# Designing a minibinder against a Micrococcus M48 metallopeptidase

The target is an M48 family metallopeptidase from Micrococcus, or possibly one domain of it.

Target sequence: MDRPDGREGGRTRRTGQPAADPDGGPADARSDDALLAWAGRLSAAHLGGRARPASVTWSARQRRRWGSCTPARGTIRLSTQLRGMPDWVVAAVLVHELAHLLESGHGPAFRRLVDRYPRYAEAMAFLDGVTFAEGRGRTAPDRWAEDEDAG

Starting binder sequence: SMTAEERLEELMERVKEVALEYLRAADLKGYDIEGKVEYLAEKVAYVLGISENQAFNLIYDILDEMSDEEIEEVFQ

Here is the predicted structure of the unmutated complex.
């Protein structure tokens, strides 16, 4: 009676390279350069490389929004409250702000951009769950930019 | 004619000027920095005829260029 080999086998082909995954970035990265590089990889992977921010920074002062974007300056801020969340959630916030470099507001054109990230809807649901848990069912402020939709 | 970059810099200077005027005139003691920024964004937006979200983002861009000590002096 043969047993499977006596060695530990079954190495996965994908282990050891998390930094090459455009959707799995350094969510706990502390440098602006690392955030900007990650944003560039997400833009290339999901937005055709069209969204090219000038900077991406962590902001401890911005706690009421997950992220924000100044399109005219190409600046993106991420709330430090995202630290410790799964990388795919933080990536969705980055994709959201990157999409604002291409489309203002939250209308259909914006929605088509962010939906290119396959886990975008899942990440938004996760963030809604975090907001609900913090407020325990109270009306909580919207954690995104106010409406810029012209339509 | 002015370049787009020059117009943006002029807008940033106007945002800063208007924000400081309201910050000095208003009694915002007891507000955290986010609450102060939301108040200033509303006033800047009204005075300059831009959206509140645009004003909000431009004010945060200004804050990002300031040291913590400068922010403390201006906002407290």
């Amino acid at each position: 009676m043969d047993r499977p080999d006596g060695r530990e086998g079954g190495r996965t082909r994908r282990t050891g390279q998390p930094a090459a995954d455009p959707d799995g970035g350094p969510a706990d990265a502390r440098s602006d350069d690392a955030l900007l590089a990650w944003a560039g990889r997400l833009s290339a992977a999901h937005l055709g490389g069209r969204a090219r921010p000038a900077s991406v920074t962590w902001s401890a002062r911005q706690r009421r929004r997950w992220g924000s974007c100044t399109p005219a300056r190409g600046t993106i801020r991420l709330s430090t409250q995202l630290r410790g969340m799964p990388d795919w959630v933080v990536a969705a916030v980055l994709v959201h702000e990157l999409a604002h470099l291409l489309e203002s507001g939250h209308g259909p054109a914006f929605r088509r951009l962010v939906d290119r990230y396959p886990r975008y809807a899942e990440a938004m649901a996760f963030l809604d769950g975090v907001t609900f848990a913090e407020g325990r069912g109270r009306t909580a402020p919207d954690r995104w930019a106010e409406d810029e939709d012209a339509g | 004619s002015m370049t787009a970059e020059e117009r943006l810099e002029e807008l940033m200077e106007r945002v800063k000027e208007v924000a400081l005027e309201y910050l000095r005139a208003a009694d915002l003691k007891g507000y955290d920095i986010e609450g102060k920024v939301e108040y200033l964004a509303e006033k800047v937006a009204y005075v300059l005829g831009i959206s509140e979200n645009q004003a909000f983002n431009l004010i945060y861009d200004i804050l990002d260029e300031m040291s913590d000590e400068e922010i403390e002096e201006v906002f407290q």

Every structure and every judgment about binding below comes from prediction, and none has been measured.

## Binder helices 2 and 3

What happens when the starting binder changes from E to Y at position 38, in helix 2?

The variant scores about level with the start, which remains the running best. Binder E38 forms a salt bridge with target R64, whereas the tyrosine rests against that arginine. Elsewhere, binder Y60 gains a hydrogen bond to the backbone of target R61, and binder E34 loses contact with that residue. An aromatic ring can lie comfortably along an arginine, so one useful contact may simply be replacing another.

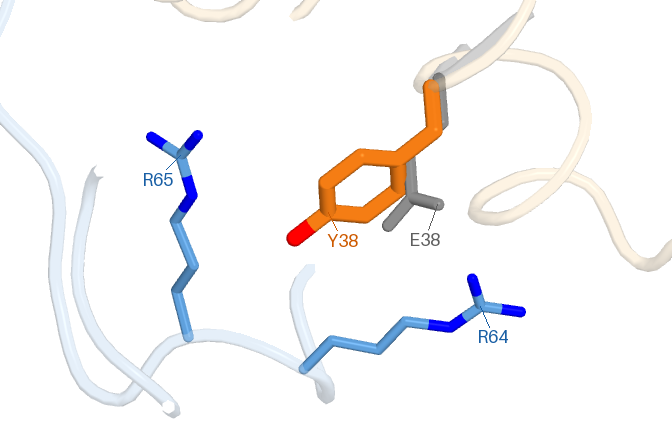
E to Y at position 38 beside target R64 and R65, with the old side chain in gray, the new one in orange and target residues in blue. In every panel, a dashed line is a polar contact in that particular model; the text goes by what most predictions agree on, which may be fewer bonds.

How does the binder fare with E to D at position 38 and, in helix 3, D to N at position 61?

It scores far below the running best and cannot be placed on the target with confidence. Binder D61 normally hydrogen-bonds to target T70 and T75 and forms salt bridges with target R73 and R77. Asparagine keeps the shape but lacks the charge, while the shorter D38 may struggle to reach target R64. Either change could be responsible.

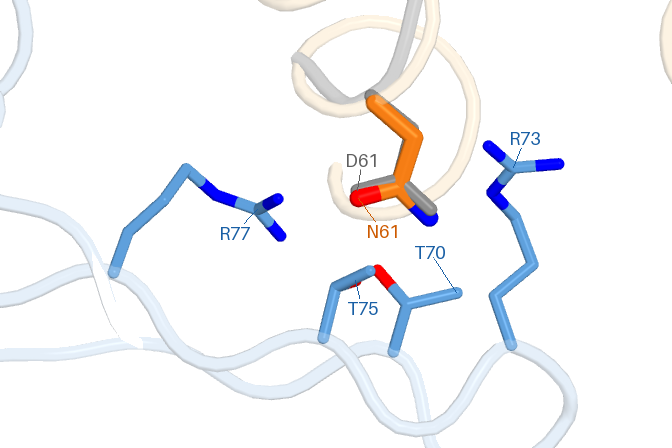
D to N at position 61, laid onto the earlier design's pose, with target T70, R73, T75 and R77.

What if E to Y at position 38 comes with Q to Y at position 54, in helix 3?

The pair is predicted to stabilize the complex, and both mutations enter the running best. Binder Q54 only grazes target E148, but Y54 lies against target T70, A72, A150 and G151. Binder Y38 again meets target R64 and now hydrogen-bonds to target R65, although binder N57 loses a backbone hydrogen bond to target T70. Since Y38 alone makes little difference, the gain points to Y54, at least in this pairing. Its broad ring plausibly covers small residues that glutamine leaves exposed.

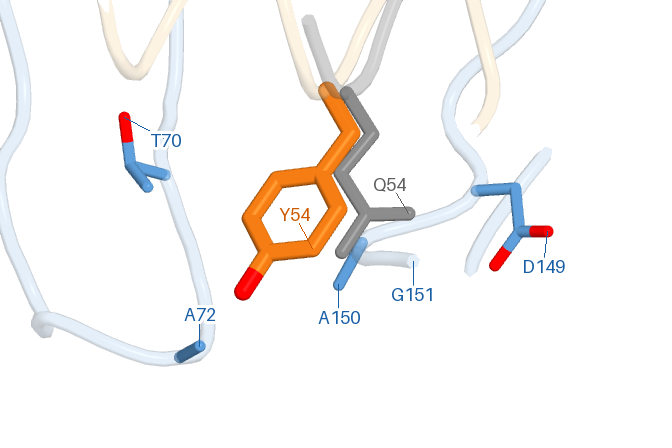
Q to Y at position 54, with target T70, A72, D149, A150 and G151.

## Helix 3 and the loop before it

Does L to I at position 58, in helix 3, make a difference?

The variant underperforms in silico, so leucine stays. Both side chains only brush target T70 and R73, and the contacts do not explain the result. Isoleucine branches close to the backbone and generally suits a helix less well, which may be the cost here.

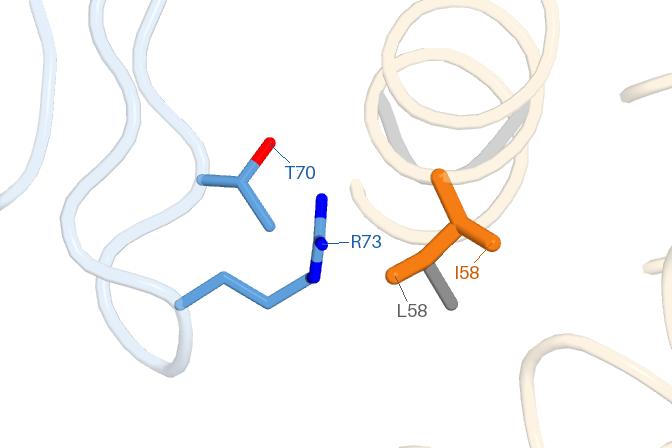
L to I at position 58, near target T70 and R73.

What does S to Y at position 51, in the loop before helix 3, do?

This design is expected to be a weaker binder and is set aside. Binder S51 hydrogen-bonds to the backbone of target D149. Tyrosine exchanges that bond for contact with target A150, while binder D64 gains packing against target R77. A small, well-placed hydroxyl appears to be worth more in this loop than extra surface.

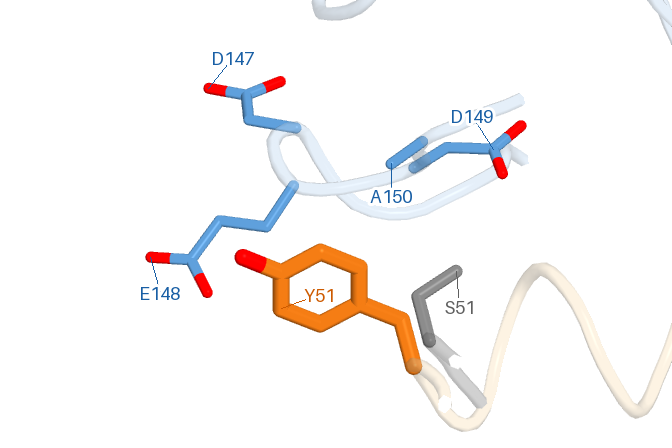
S to Y at position 51, with target D147, E148, D149 and A150.

How does the design respond to D to S at position 61 together with E to Q at position 65, both in helix 3?

It is far inferior by the score, with no reliable bound arrangement. In the running best, binder D61 pairs with target R73 and R77, and binder E65 also pairs with R73. Both replacements are neutral, so the likely problem is the loss of negative charge opposite these arginines. This round cannot divide the cost between the two.

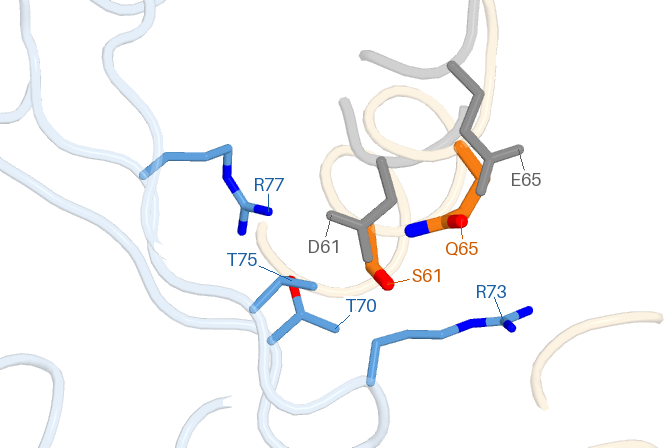
D to S at position 61 and E to Q at position 65, with target T70, R73, T75 and R77.

What follows from N to S at position 57 and E to G at position 65, along the same helix?

The mutations are predicted to destabilize the complex severely, leaving the binder's placement uncertain. Binder N57 hydrogen-bonds to the backbone of target C69 and sits against target T70, both in a strand. Serine may be too short to make that bond. Glycine removes the side chain that pairs with target R73 and also tends to loosen helices, so both mutations are suspects.

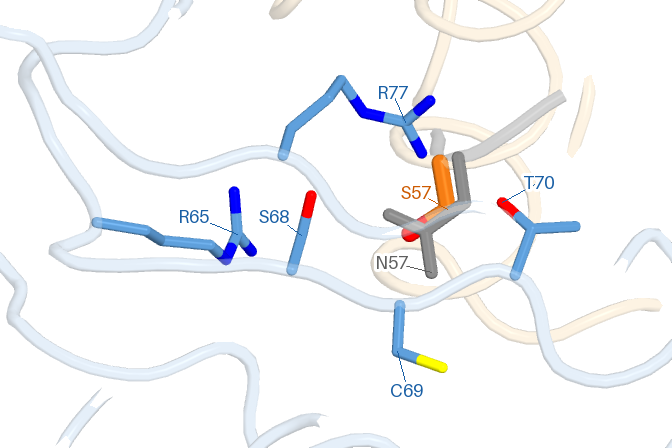
N to S at position 57, with target R65, S68, C69, T70 and R77.

And if N to S at position 57 is instead paired with Y to K at position 54?

This variant also scores far below the running best, and no dependable docking emerges. Besides shortening the side chain that reaches target C69, it replaces the ring lying on target T70 and A72 with a flexible positive charge, probably unwelcome on an arginine-rich site. S57 is common to this round and the previous one, but neither tests it alone.

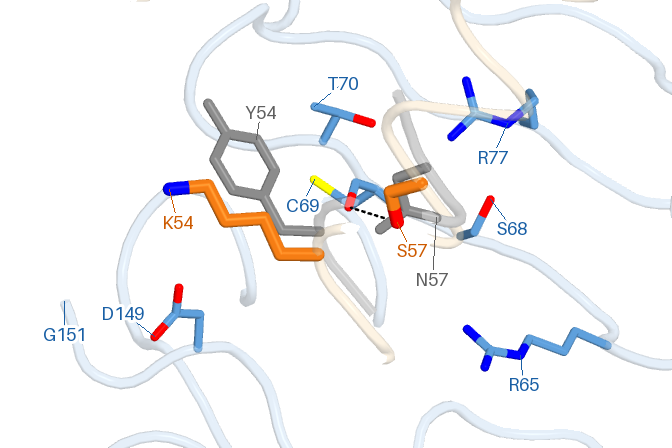
N to S at position 57 and Y to K at position 54, with target residues including C69, T70, D149 and G151.

## Around the target loop from R61 to R65

What is the effect of E to M at position 34, in helix 2, with F to M at position 56, in helix 3?

The design is expected to be a much weaker binder, and its position on the target is unresolved. Binder E34 hydrogen-bonds to the backbone of target R63 and R64 and forms a salt bridge with R64. Methionine has a similar reach but no carboxylate to hold the loop this way. That is a plausible cause, though the simultaneous loss of the binder's F56 ring beside the same loop may contribute.

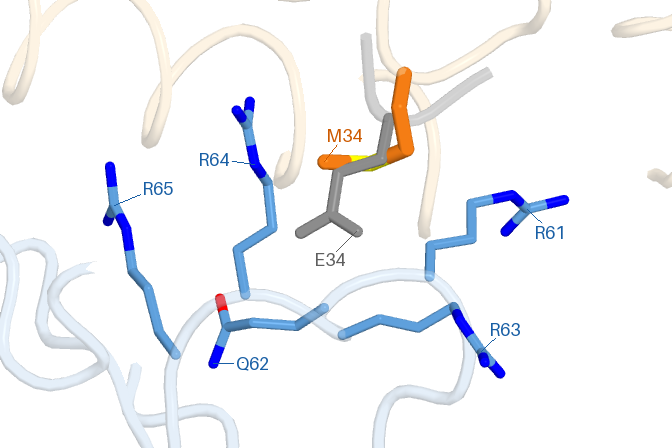
E to M at position 34, beside target R61 through R65.

Where do D to E at position 32, in a binder loop, and D to M at position 68, in helix 4, leave the design?

It underperforms by a wide margin in silico. The salt bridge from binder D32 to target R64 gives way to a faint contact with target R63. The one from binder D68 to target R61 also disappears, with methionine scarcely reaching that arginine. Binder N53 gains a hydrogen bond to target E148. Losing both bridges together may matter, or a new side chain may fit poorly; the contacts cannot settle which.

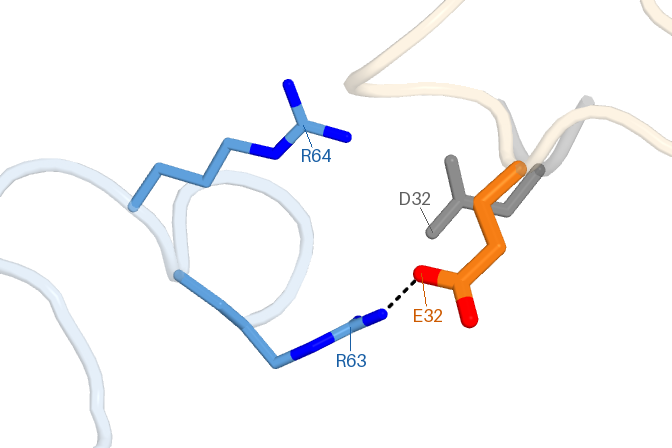
D to E at position 32, with target R63 and R64.

How does Y to M at position 60, in helix 3, compare?

It scores above the running best and takes its place. Binder Y60 lies against target R61, Q62 and R77 and hydrogen-bonds to the R61 backbone. Methionine keeps those neighbors without the bond. Meanwhile, binder N53 gains a hydrogen bond to the backbone of target E146, and binder Y54 loses contact with target A72. A flexible nonpolar chain may fit between these long target side chains more easily than a rigid ring.

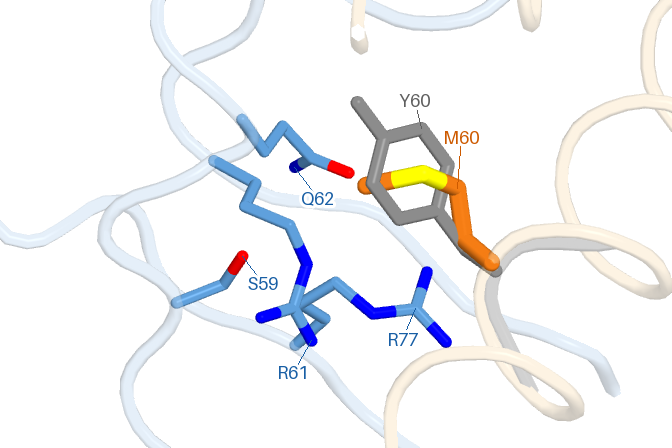
Y to M at position 60, with target S59, R61, Q62 and R77.

What comes of exchanging one ring for another, Y to H at position 38?

The mutation is predicted to destabilize the complex, so tyrosine is retained. Binder Y38 leans on target R64 and hydrogen-bonds to target R65, whereas histidine hardly meets either. Binder E34 also loses its packing against target R63, although binder Y54 and L58 pick up contacts elsewhere. Given that glutamate and tyrosine score alike in the first round, this position seems to need a side chain that engages R64, whether by charge or by surface.

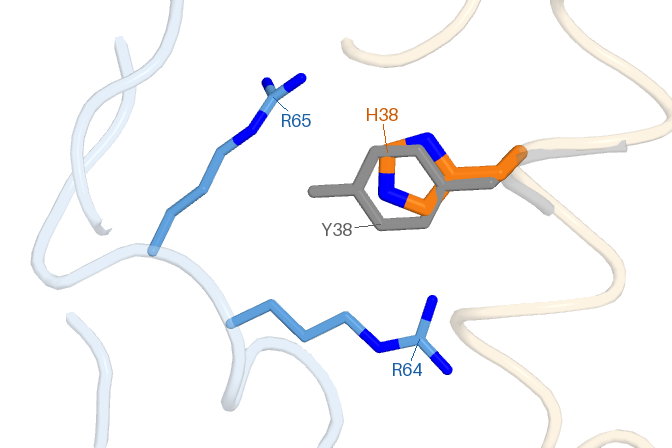
Y to H at position 38, beside target R64 and R65.

## Along helix 3 and across to helix 2

What happens with L to K at position 58 and L to A at position 63, both in helix 3?

The variant is far inferior by the score and has no trustworthy binding geometry. The old contacts explain little, since binder L58 only skims target T70 and R73, and binder L63 only skims target R61. Lysine may be repelled by R73, and alanine may remove packing that supports the binder's own fold, but neither idea is tested separately.

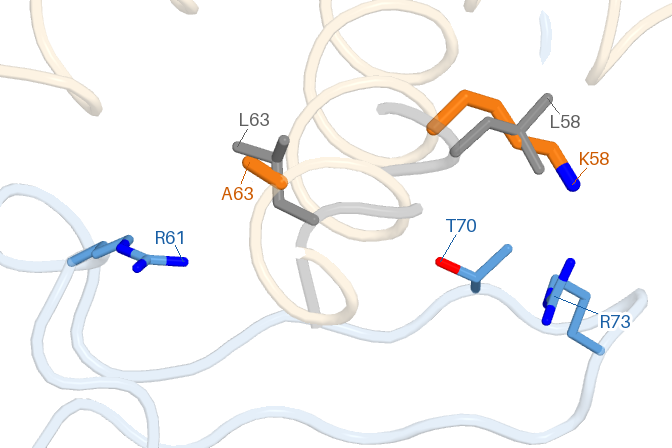
L to K at position 58 and L to A at position 63, with target R61, T70 and R73.

How about N to H at position 53 with L to E at position 63, in the same helix?

This pair scores far below the running best, again without a clear placement. Binder N53 hydrogen-bonds to the backbone of target E146, an arrangement that the bulkier histidine might disturb. Glutamate puts a charge where the binder has a nonpolar leucine. Both variants lacking L63 fare badly, which fits a structural role for it, though each carries another mutation.

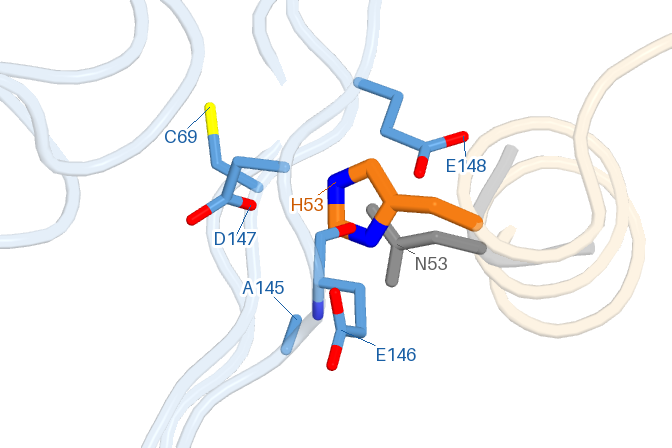
N to H at position 53, laid onto the earlier design's pose, with target C69 and A145 through E148.

What do E to R at position 34 and D to E at position 61 do together?

They are predicted to destabilize the complex greatly, and the bound arrangement becomes unreliable. Arginine reverses the charge of the binder residue that holds target R63 and R64, so repulsion is a reasonable inference. Binder E61 keeps its charge, but its extra length could spoil the hydrogen bonds that D61 makes to target T70 and T75. Whether E61 alone would be tolerated remains unknown.

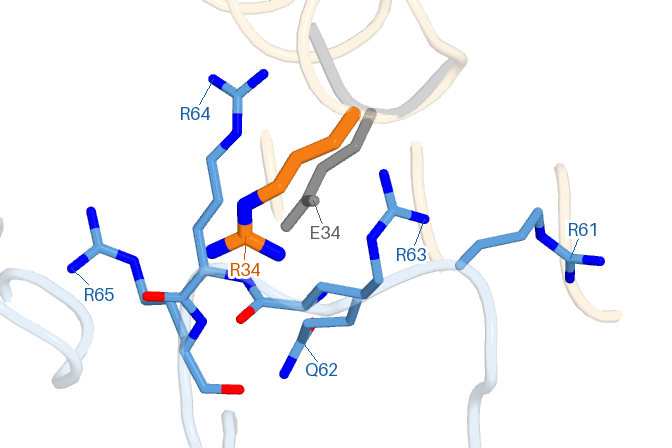
E to R at position 34, laid onto the earlier design's pose, with target R61 through R65.

## Helix 4 and other neighbors of the target's arginine loop

What results from F to L at position 56, in helix 3, and I to V at position 71, in helix 4?

The design outperforms the running best in silico, and both mutations are carried forward. Binder F56 makes only glancing contact with target Q62, while L56 settles against target R65. Likewise, binder V71 sits against target R61, which I71 only brushes at this stage.

Binder N57 gains a hydrogen bond to target R65 as binder Y38 loses its own. Binder D32 and E34 both give up salt bridges to target R64, and D32 now pairs with target R63. Smaller nonpolar side chains may let the loop seat more snugly, but the credit cannot be assigned to either mutation alone.

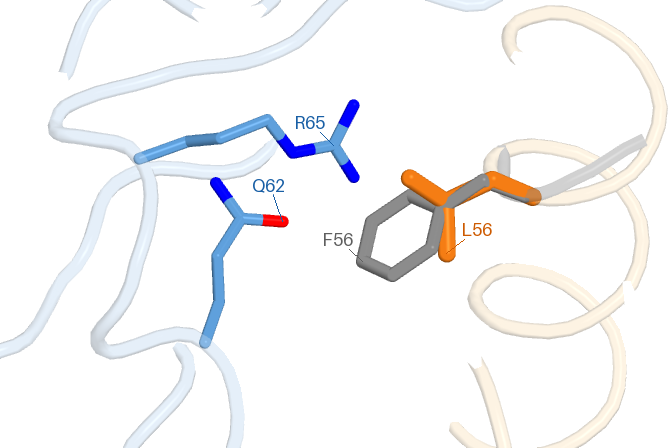
F to L at position 56, with target Q62 and R65.

Does D to E at position 68, in helix 4, change the picture?

The variant is about equal by the score, and the running best keeps aspartate. Binder D68 forms a salt bridge with target R61, while E68 finds no lasting partner on the target. Binder I33 gains contact with R61, and binder N53 with target D147. Either the bridge contributes little or these new contacts make up for it.

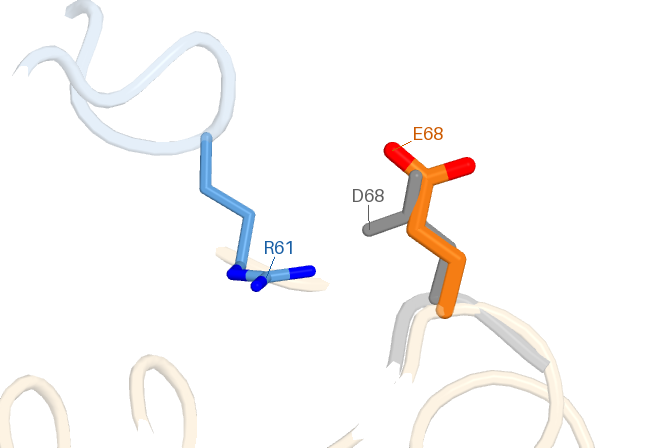
D to E at position 68, near target R61.

How does the binder take D to M at position 32, in the loop, with N to P at position 57, in helix 3?

It is expected to be a far weaker binder and has no convincing position on the target. Methionine cannot reproduce the salt bridge from binder D32 to target R63. Proline cannot supply the hydrogen bonds from binder N57 to target R65 and the C69 backbone, and it tends to kink helices. Chemistry makes proline the likelier cause, although this round does not isolate it.

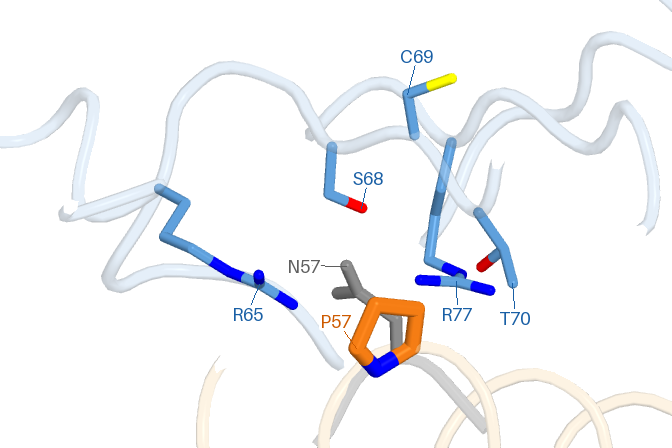
N to P at position 57, laid onto the earlier design's pose, with target R65, S68, C69, T70 and R77.

What does D to S at position 32 do on its own?

It performs about the same in silico, so the running best is unchanged. The salt bridge to target R63 is lost, and serine makes no persistent contact in its place. This bridge therefore seems dispensable, perhaps because an exposed charge pair gains little in competition with water. The result adds to the suspicion of proline in the previous round.

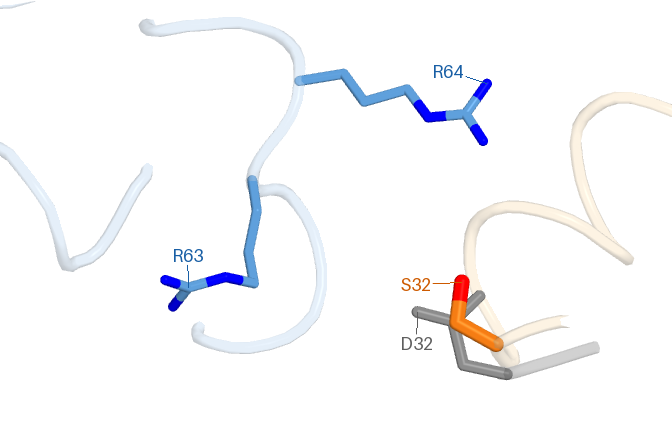
D to S at position 32, with target R63 and R64.

## The whole interface

The overall best design carries E to Y at position 38, Q to Y at position 54, F to L at position 56, Y to M at position 60 and I to V at position 71. It scores far above the start, and its interface is predicted with confidence.

Final binder sequence: SMTAEERLEELMERVKEVALEYLRAADLKGYDIEGKVYYLAEKVAYVLGISENYALNLIMDILDEMSDEEVEEVFQ

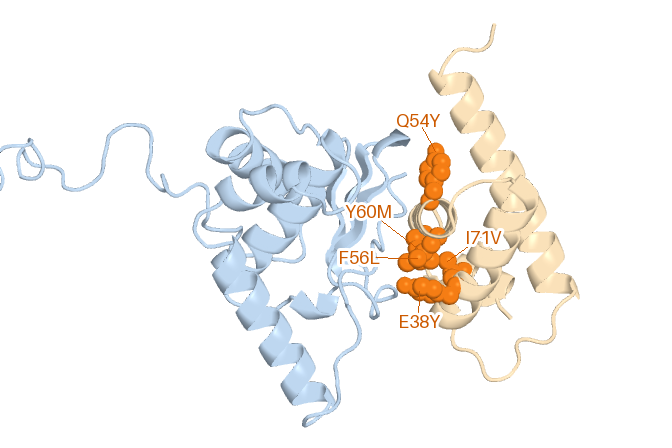
The whole final complex, with the target in pale blue, the binder in pale orange and side chains that differ from the start as orange spheres.

The predictions favor an acidic face on binder helix 3 opposite the target's arginines. Binder D61 pairs with target R73 and R77 and hydrogen-bonds to target T70 and T75, supported by binder D64 and E65. They also favor polar side chains that reach the target's backbone: binder N57 at target C69, and binder E34 at target R63 and R64. Every variant altering binder position 34, 57, 61 or 65 falls sharply, though always with two mutations at once.

Around these polar contacts, the predictions favor fitted packing from the binder: tyrosine at position 54, methionine at 60, and leucine at 56 together with valine at 71. Position 38 does best with a side chain that reaches target R64. The salt bridges from binder positions 32 and 68 appear individually optional.

The predictions argue against neutralizing or reversing the central acids, adding positive charge near the target's arginines, or putting glycine or proline into helix 3. They also favor leaving binder S51, L58 and probably L63 in place, however modest their contacts with the target look.